The target is a YlxP-like protein from Chloroflexota.

Target sequence: MTVGLLSLHILIPGCRSLKEKRSRIKPLIARLRKEFNVSVAEMDYQDTWQEALLMVATVSNHQDHSQRSLQAVTDWIERCWPDVTIVNDTYEFL

Starting antibody Fv, numbered sequentially along each chain: VH: EVQLQQSGPELVKPGASVKISCKASGYTFTDYFMNWVKQSPEKSLEWIGEMYIGYRKITYNQNFKAKATLTVDQSSSTAYMQLKSLTSEDSAVYYCARSGVGYDPDSQYGMDVWGTGTTVTVSS VL: DIQMTQSPASLSASVGATVTITCRTSENIFGFLAWYQQRQGKSPQLLVYAASNLADGVPSRFSGSGSGTQYSLKINSLQSEDVARYYCQHILRADVTFGGGTQLEIK

Predicted structure:
């Protein structure tokens, strides 16, 4: 059994308030949970308007499956969510 | 009514270039991707690339990077694809097709509206 | 690139029959699969998105199903206007790929 963790550092260009940031990020988090069946949380830096750190978690019997699932999350955001930019994606397996 | 109207058929010689237009109407042009698709005479479909119009973010199929150039005129709601260095293998019907973004809850993700098609014939 | 294997390449069935077209993918595409119908001389039209959702205006005799690496399009009560070529497509990432297509005929 492997727990896969993906740390996503994203930029939210033109974001001008914490309220606006939440309105841009909340739908992304909801869609990731729905489409990939993953756990997602916004981590530290909640006071920064144009950046967010998201943690994505999944469980699998095999590390390769967990890695492919988390890579699919990153790839999908880059293709389907042009409103944000991923500046760093870090993968850990426990 | 959402429509994508493409330019008419092209008959061209090998080595030439063509520029195909796709005029959008009935929706907010900048909120969608515009895709381009090649349909061969054998009916296979190949994705050429897409542009998210709002930020002019372009992604090409690697096989078409040297062949196709995507541009846009936002003021006329018109997308363009230029094909260069044409050969007989480029003879096909070319479609534009819009697709939605992930943050639109009404998005169908797929290519939900297709253009009328533009036939390109490269003659020897 | 994600390989899309569509089968059968062609099929023939009677009006009123139920037919199934399959699409197998080389990797999990997480339900990011679409089905298109193309009638002779027309542009493709979206039938199904996200594996199982019918596009607006599509008759309920069409249905999509599947997950992971296997997906199906089912047509119940086949009608003569369903003569067309059908394609699957993944839309998970930037290597967008179509299946090879299935030609449906009425016998």
């Amino acid at each position: 059994m492997t727990v896969g963790l993906l740390s996503l550092h994203i930029l939210i260009p033109g974001c001008r308030s914490l309220k606006e940031k939440r309105s841009r990020i909340k739908p992304l988090i909801a869609r990731l949970r729905k489409e990939f069946n993953v756990s997602v949380a916004e981590m530290d830096y909640q006071d920064t308007w144009q950046e967010a750190l998201l943690m994505v978690a999944t469980v699998s019997n095999h590390q390769d499956h967990s890695q492919r699932s988390l890579q699919a999350v990153t790839d999908w955001i880059e293709r389907c969510w042009p409103d944000v930019t991923i500046v760093n994606d870090t993968y850990e397996f426990l | 009514e959402v429509q994508l109207q493409q330019s008419g058929p092209e008959l061209v010689k090998p080595g030439a270039s063509v520029k195909i237009s796709c005029k959008a109407s009935g929706y907010t042009f900048t909120d969608y991707f515009m895709n381009w698709v090649k349909q061969s005479p054998e009916k296979s479909l190949e994705w050429i690339g897409e542009m998210y119009i709002g930020y002019r973010k372009i992604t090409y199929n690697q096989n078409f990077k040297a062949k196709a150039t995507l541009t846009v005129d936002q003021s006329s709601s018109t997308a363009y694809m230029q094909l260069k260095s044409l050969t007989s293998e480029d003879s096909a019907v070319y479609y534009c097709a819009r697709s939605g973004v992930g943050y639109d809850p009404d998005s169908q993700y797929g290519m939900d509206v297709w253009g009328t098609g533009t036939t390109v014939t490269v003659s020897s | 690139d994600i390989q899309m294997t569509q089968s059968p390449a062609s099929l023939s069935a009677s009006v009123g029959a139920t037919v199934t077209i399959t699409c197998r993918t080389s990797e999990n595409i997480f339900g990011f699969l679409a089905w298109y119908q193309q009638r002779q001389g027309k542009s493709p039209q979206l039938l199904v998105y996200a594996a199982s959702n019918l596009a607006d205006g599509v008759p309920s005799r069409f249905s999509g199903s599947g997950s992971g690496t296997q997906y199906s399009l089912k047509i119940n009560s086949l009608q003569s206007e369903d003569v067309a070529r059908y394609y699957c497509q993944h839309i998970l990432r930037a290597d967008v790929t179509f299946g090879g297509g299935t030609q449906l005929e009425i016998k």

Every structure and binding outcome here is computed, not measured.

## Mutant 1: CDR-H3

Problem: I'm deciding whether to order heavy G102Y. Is it predicted to bind better or worse than the template, meaning the best design so far?

Solution: Worse; predicted binding drops. Heavy G102 hydrogen-bonds through its backbone to target R31 and to the backbone of target C80. With tyrosine, the antibody cannot be placed reliably. So close an approach probably leaves too little room for a ring.

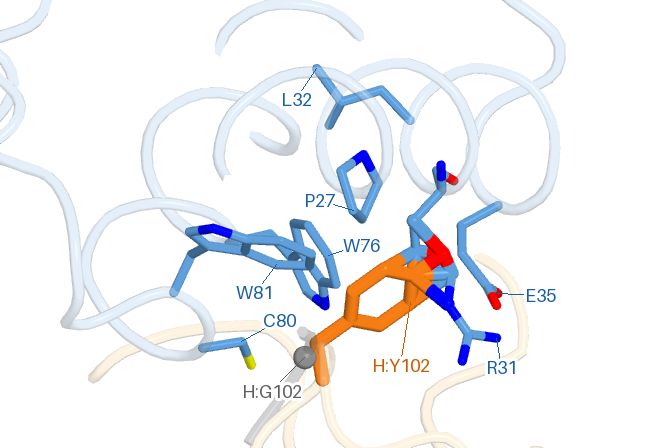
Heavy G102Y near target R31, W76, C80 and W81, with the old side chain gray, the new one orange and target residues blue. Here and below, any dashes link polar atoms that lie close in one sampled model; a bond that most other predictions lack is treated as absent in the text.

## Mutant 2: CDR-L3

Problem: Claim: light V96L and the template bind about equally. True or false?

Solution: False; the mutant is predicted to bind better and becomes the template. Light V96 only grazes target R79, whereas the longer leucine rests against it, as light A94 now does too. This nonpolar cover probably suits the arginine's aliphatic stem, outweighing two losses: heavy Y109's contact with target W76 and light R93's backbone hydrogen bond to target R79.

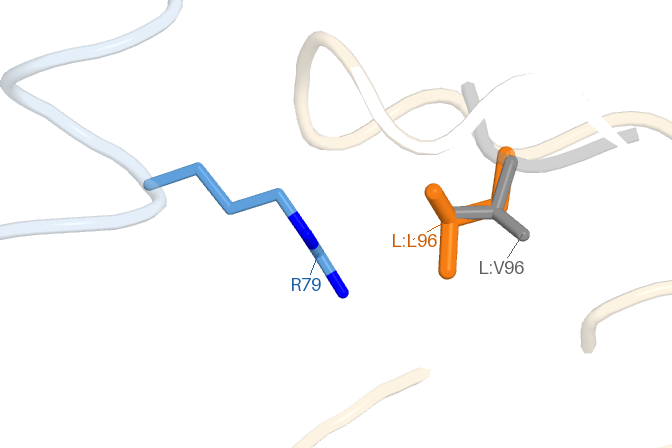
Light V96L beside target R79.

## Mutant 3: CDR-H3 and CDR-L3

Problem: Evaluate the effect of heavy G102Q with light I91L on affinity.

Solution: Predicted affinity decreases. The glutamine keeps the backbone bond to target R31 and leans on target W76, C80 and W81, but loses the backbone bond to C80. Light 91 keeps its backbone bond to target R79. The missing bond is a plausible cause, though this pair alone cannot prove it.

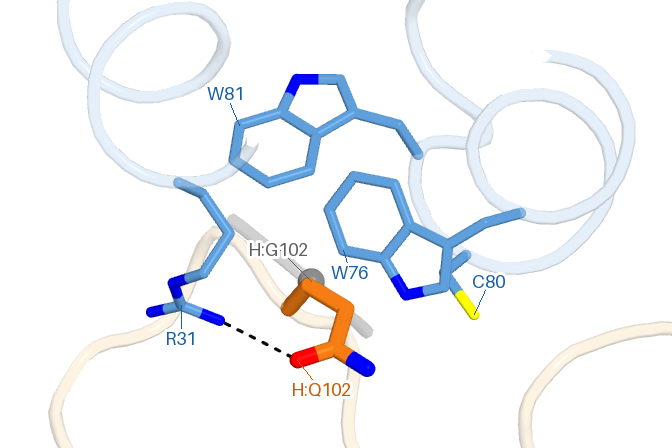
Heavy G102Q with target R31, W76, C80 and W81.

## Mutant 4: CDR-L3

Problem: Is binding lost with light I91L alone?

Solution: No, predicted binding improves, and this becomes the template. Either residue bonds to target R79 through its backbone, but heavy E50 now also lies against R79, and heavy Y109 against target R31. Leucine may help indirectly by letting the loops settle. The result also points to heavy G102Q as the previous mutant's liability.

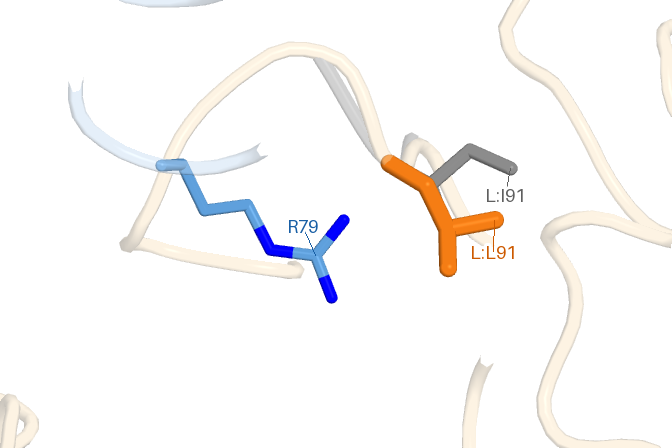
Light I91L next to target R79.

## Mutant 5: CDR-H1, CDR-H2 and CDR-L3

Problem: Were the binder to carry heavy F33D/K57H and light A94Q, how would it fare?

Solution: Likely far worse than the template. Originally, heavy F33 skims target R79 and P82, heavy K57 hydrogen-bonds to the backbone of target E78, and light A94 touches R79. The mutant has no trustworthy modelled pose, so the blame cannot be divided.

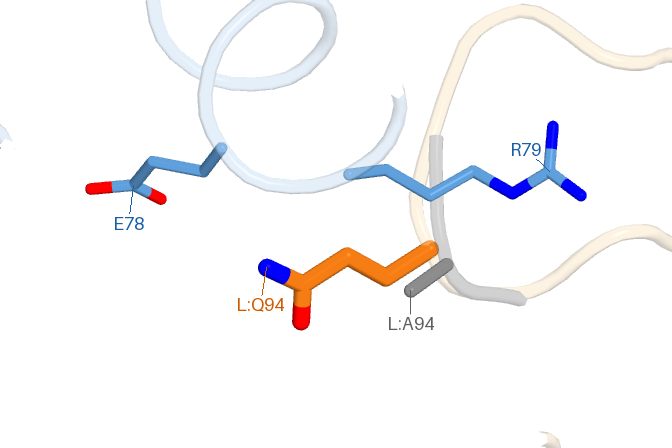
Light A94Q, laid onto the earlier design's pose, near target E78 and R79.

## Mutant 6: CDR-L1

Problem: What's the binding verdict on light F30K?

Solution: Unfavorable: much weaker predicted binding. Light F30 covers target F36, S69 and A72, a largely nonpolar helical patch. With lysine, no dependable binding mode emerges. A flexible, charged chain is probably a poor substitute for a broad hydrophobic ring.

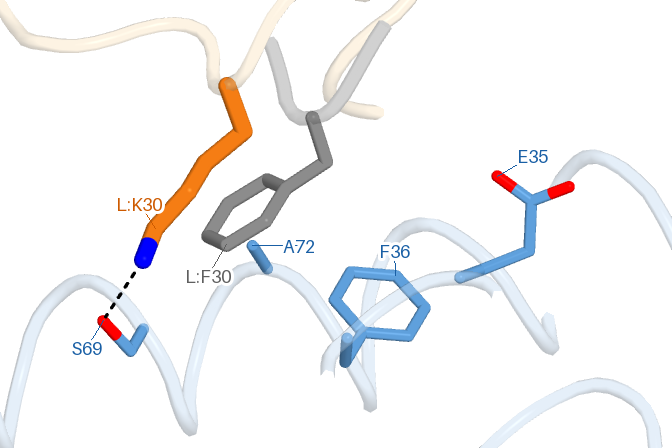
Light F30K by target E35, F36, S69 and A72.

## Mutant 7: CDR-H2, CDR-H3 and CDR-L3

Problem: I'm considering heavy E50D/Y103G with light L91R. Should I expect better or worse binding?

Solution: Worse; predicted binding drops sharply. Heavy D50 keeps the salt bridge to target R79 but not the packing, and light A94 loses its hold there too. Heavy Y103 spans target W81, P82 and D83, while glycine merely brushes W81. Light R91 replaces a backbone bond to R79 with a nearby positive charge, which probably repels it. Any of these could contribute.

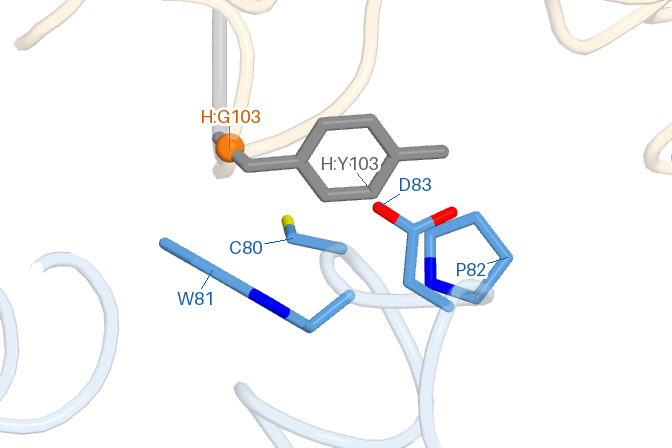
Heavy Y103G facing target C80, W81, P82 and D83.

## Mutant 8: CDR-H3 and CDR-L1

Problem: True or false: heavy S99K with light F30L binds about as well as the template?

Solution: False; it is predicted to bind far worse. Heavy S99 hardly reaches target R79; lysine bonds to its backbone but brings like charges together. Heavy F33 and T59 gain contact with R79, while light L91 and A94 lose theirs. Light L30 retains target F36 but gives up S69 and A72. Both repulsion and reduced coverage may matter.

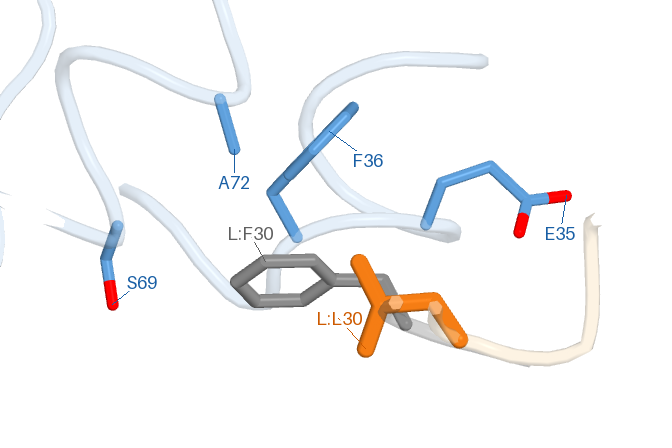
Light F30L with target E35, F36, S69 and A72.

## Mutant 9: CDR-H2

Problem: How does heavy E50D/Y52P affect affinity?

Solution: Predicted affinity decreases. The shorter acid again keeps only the salt bridge to target R79, and proline still meets target P82, as tyrosine did. Heavy Y109 regains target W76, but light L91 and A94 lose their interactions with R79. A looser grip on that arginine may explain the drop, though neither edit is isolated.

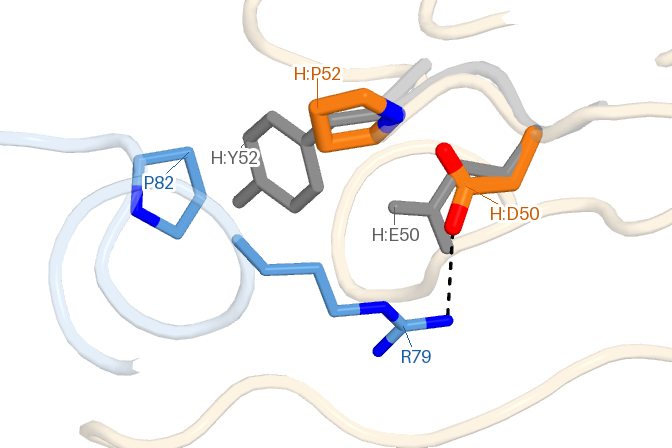
Heavy E50D/Y52P beside target R79 and P82.

## Mutant 10: CDR-H3, CDR-L1 and CDR-L3

Problem: Is binding lost with heavy Y103F and light F32L/L92I?

Solution: Yes, predicted binding declines steeply. Heavy F103 preserves tyrosine's contacts with target W81, P82 and D83. Light L32 keeps target W76 but loses E35 and F36, and light I92 keeps target F36 and A72 but loses W76. Heavy Y109 picks up W76, while heavy E50 and light A94 stop packing against target R79. The contacts suggest that shape matters here as well as hydrophobicity.

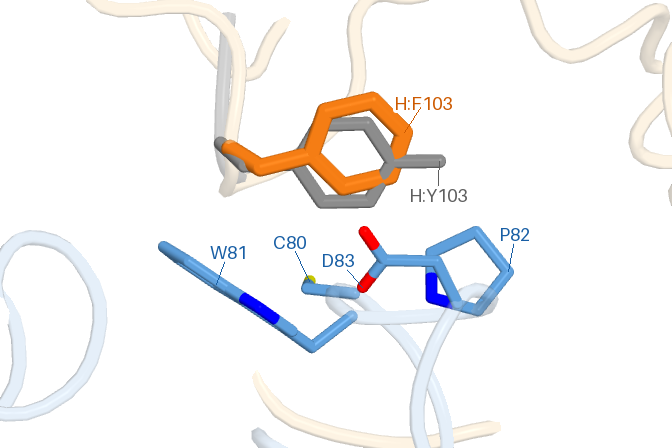
Heavy Y103F along target C80, W81, P82 and D83.

## Mutant 11: CDR-L1

Problem: How would a binder carrying light F30H fare against the template?

Solution: Likely far worse. Histidine still reaches target F36 and S69 but misses A72, and heavy E50 loses its packing against target R79. A smaller, more polar ring seems inadequate. Together with the lysine and leucine mutants, this suggests the patch prefers phenylalanine's full nonpolar face.

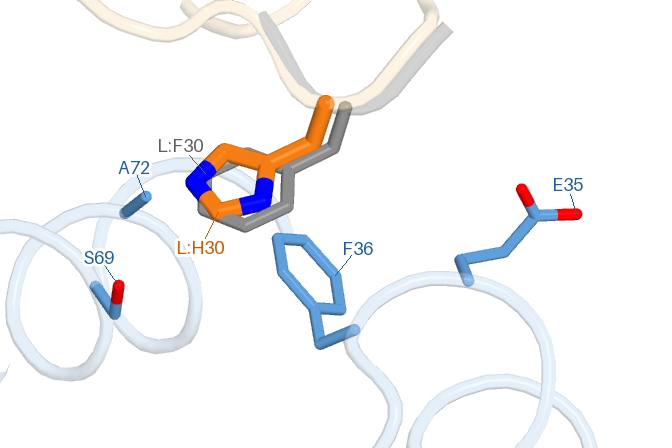
Light F30H near target E35, F36, S69 and A72.

## Mutant 12: CDR-H2 and CDR-L3

Problem: What's the verdict on heavy E50L with light R93Q?

Solution: Unfavorable: far weaker predicted binding. Heavy L50 loses the salt bridge to target R79 and scarcely contacts it. Light Q93 stays against target D75, with a hydrogen bond replacing the salt bridge. Heavy F33 gains target C80, but heavy K57 and light A94 release target E78 and R79, respectively. Removing two charge pairs together is probably costly.

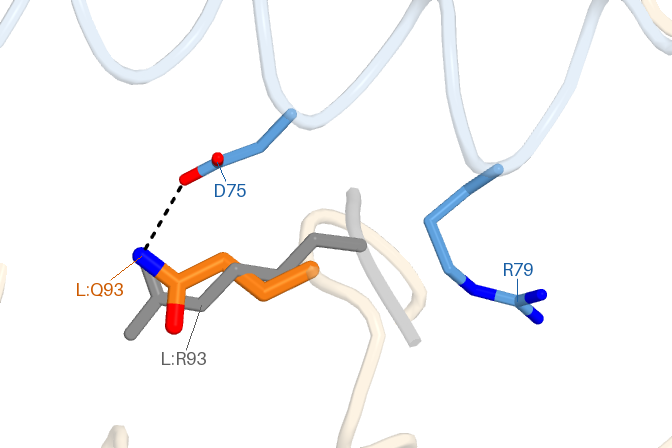
Light R93Q with target D75 and R79.

## Mutant 13: CDR-L1

Problem: If I order light F32D, should I expect better or worse binding?

Solution: Worse; predicted binding falls a long way. Light F32 nestles against target E35, F36 and W76, and the aspartate mutant finds no convincing placement. It probably forfeits aromatic packing while bringing a negative charge toward E35.

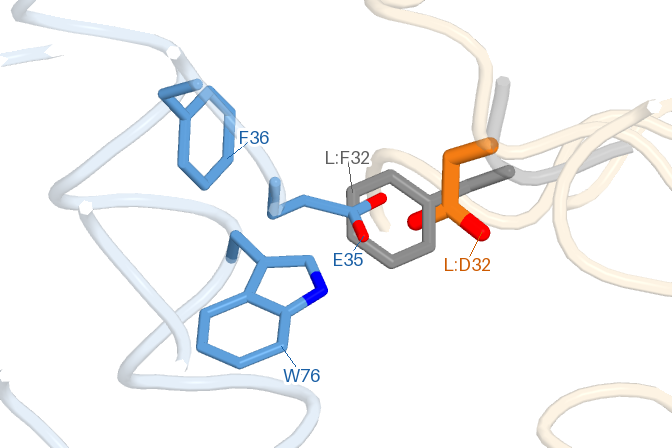
Light F32D opposite target E35, F36 and W76.

## Mutant 14: CDR-H2 and CDR-H3

Problem: Claim: heavy Y52H/V101T/Y103S and the template bind about equally. True or false?

Solution: False; the mutant is predicted to bind better and becomes the template. Heavy H52 and T101 both maintain their predecessors' contact with target P82. Heavy S103 gives up tyrosine's packing against target P82 and D83, but keeps W81 and hydrogen-bonds to D83. A small hydroxyl may suit this acidic loop residue, although the three edits share the credit.

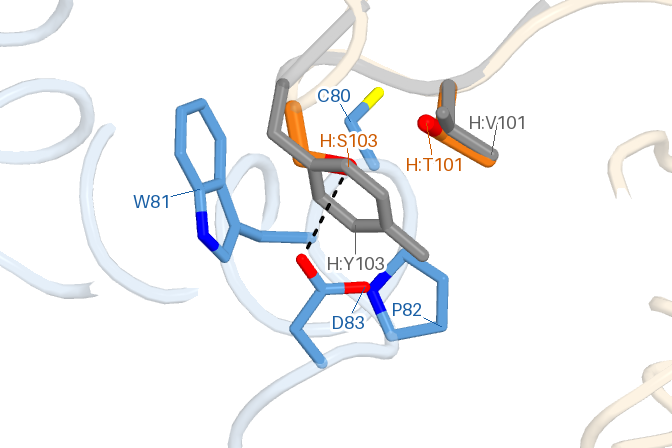
Heavy V101T/Y103S by target C80, W81, P82 and D83.

## Mutant 15: CDR-H1, CDR-H2 and CDR-L3

Problem: Evaluate the effect of heavy F33L/Y55P with light L92V.

Solution: Predicted affinity decreases greatly. In the template, heavy F33 lightly touches target R79 and P82, heavy Y55 lies over target P82 and D83 and hydrogen-bonds to the latter, and light L92 meets target F36, A72 and W76. The mutant's position is too uncertain to read contacts from. Shrinking all three side chains may remove too much surface.

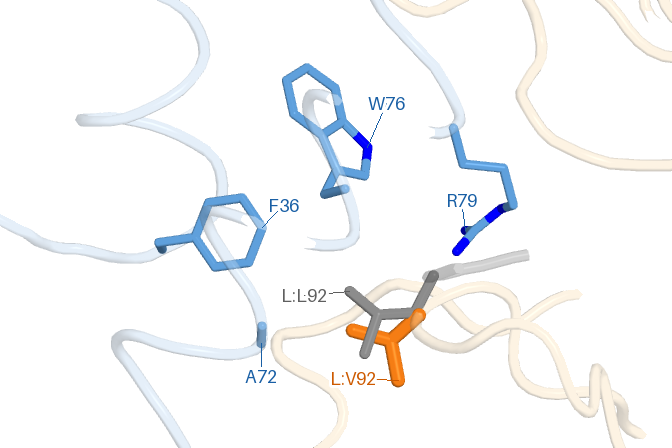
Light L92V near target F36, A72, W76 and R79.

## Mutant 16: CDR-H3

Problem: Is binding lost with heavy S107A/Y109L?

Solution: No, predicted binding is gained, and this becomes the template. Heavy 107 has no persistent target contact as either residue. Heavy Y109 lies against target R31 and hydrogen-bonds to it, whereas leucine only grazes it. The contacts do not explain the gain.

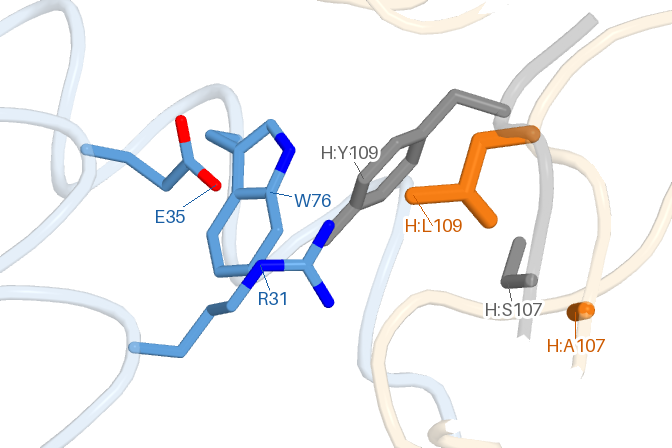
Heavy S107A/Y109L with target R31, E35 and W76.

## Mutant 17: CDR-H3

Problem: Were the binder to carry heavy G102A, how would it fare?

Solution: Likely on par with the template, which stays unchanged. Alanine preserves both backbone bonds, to target R31 and C80, and adds contact with target W76, C80 and W81 for no clear benefit. A methyl group apparently fits where glutamine and tyrosine are too large.

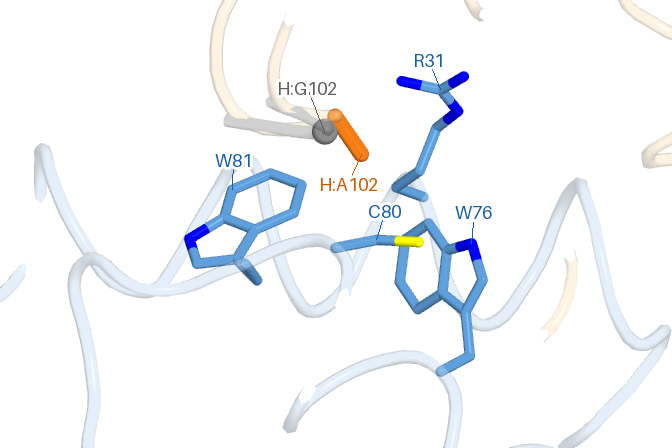
Heavy G102A among target R31, W76, C80 and W81.

## What the target wants

The best design is mutant 16, carrying heavy Y52H/V101T/Y103S/S107A/Y109L and light I91L/V96L. It is predicted to bind far better than the start, with a confidently modelled interface.

Final sequence: VH: EVQLQQSGPELVKPGASVKISCKASGYTFTDYFMNWVKQSPEKSLEWIGEMHIGYRKITYNQNFKAKATLTVDQSSSTAYMQLKSLTSEDSAVYYCARSGTGSDPDAQLGMDVWGTGTTVTVSS VL: DIQMTQSPASLSASVGATVTITCRTSENIFGFLAWYQQRQGKSPQLLVYAASNLADGVPSRFSGSGSGTQYSLKINSLQSEDVARYYCQHLLRADLTFGGGTQLEIK

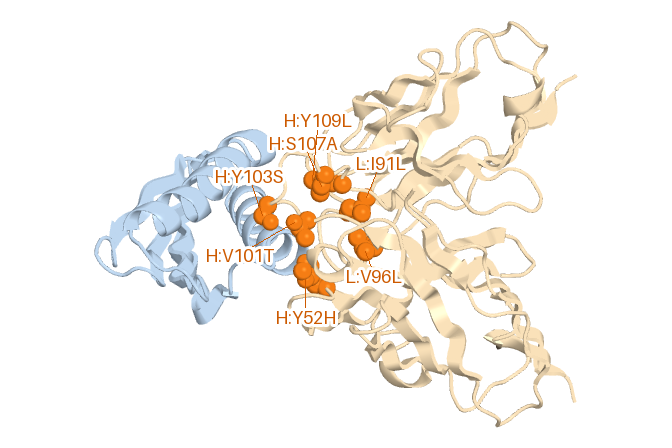
The final complex, with the target pale blue, the binder pale orange and side chains that differ from the start as orange spheres.

The predictions favor phenylalanines at light 30 and 32 and leucine at light 92, covering the helical patch around target F36, A72 and W76. Target R79 is best served by a salt bridge from heavy E50 and nonpolar contact from light A94 and L96, with leucine at light 91. Heavy 102 should stay glycine or alanine, keeping its backbone bonded to target R31 and C80.

At the target's loop, the favored design surrounds P82 with heavy F33, H52, Y55 and T101 and offers D83 a hydroxyl from heavy S103. It also keeps heavy K57 bonded to the backbone of target E78, and light R93 against target D75.

The predictions disfavor bulk at heavy 102 and polar or charged replacements for the light-chain phenylalanines. On evidence from combined edits only, they also discourage shortening or neutralizing heavy E50 and placing positive charge beside target R79.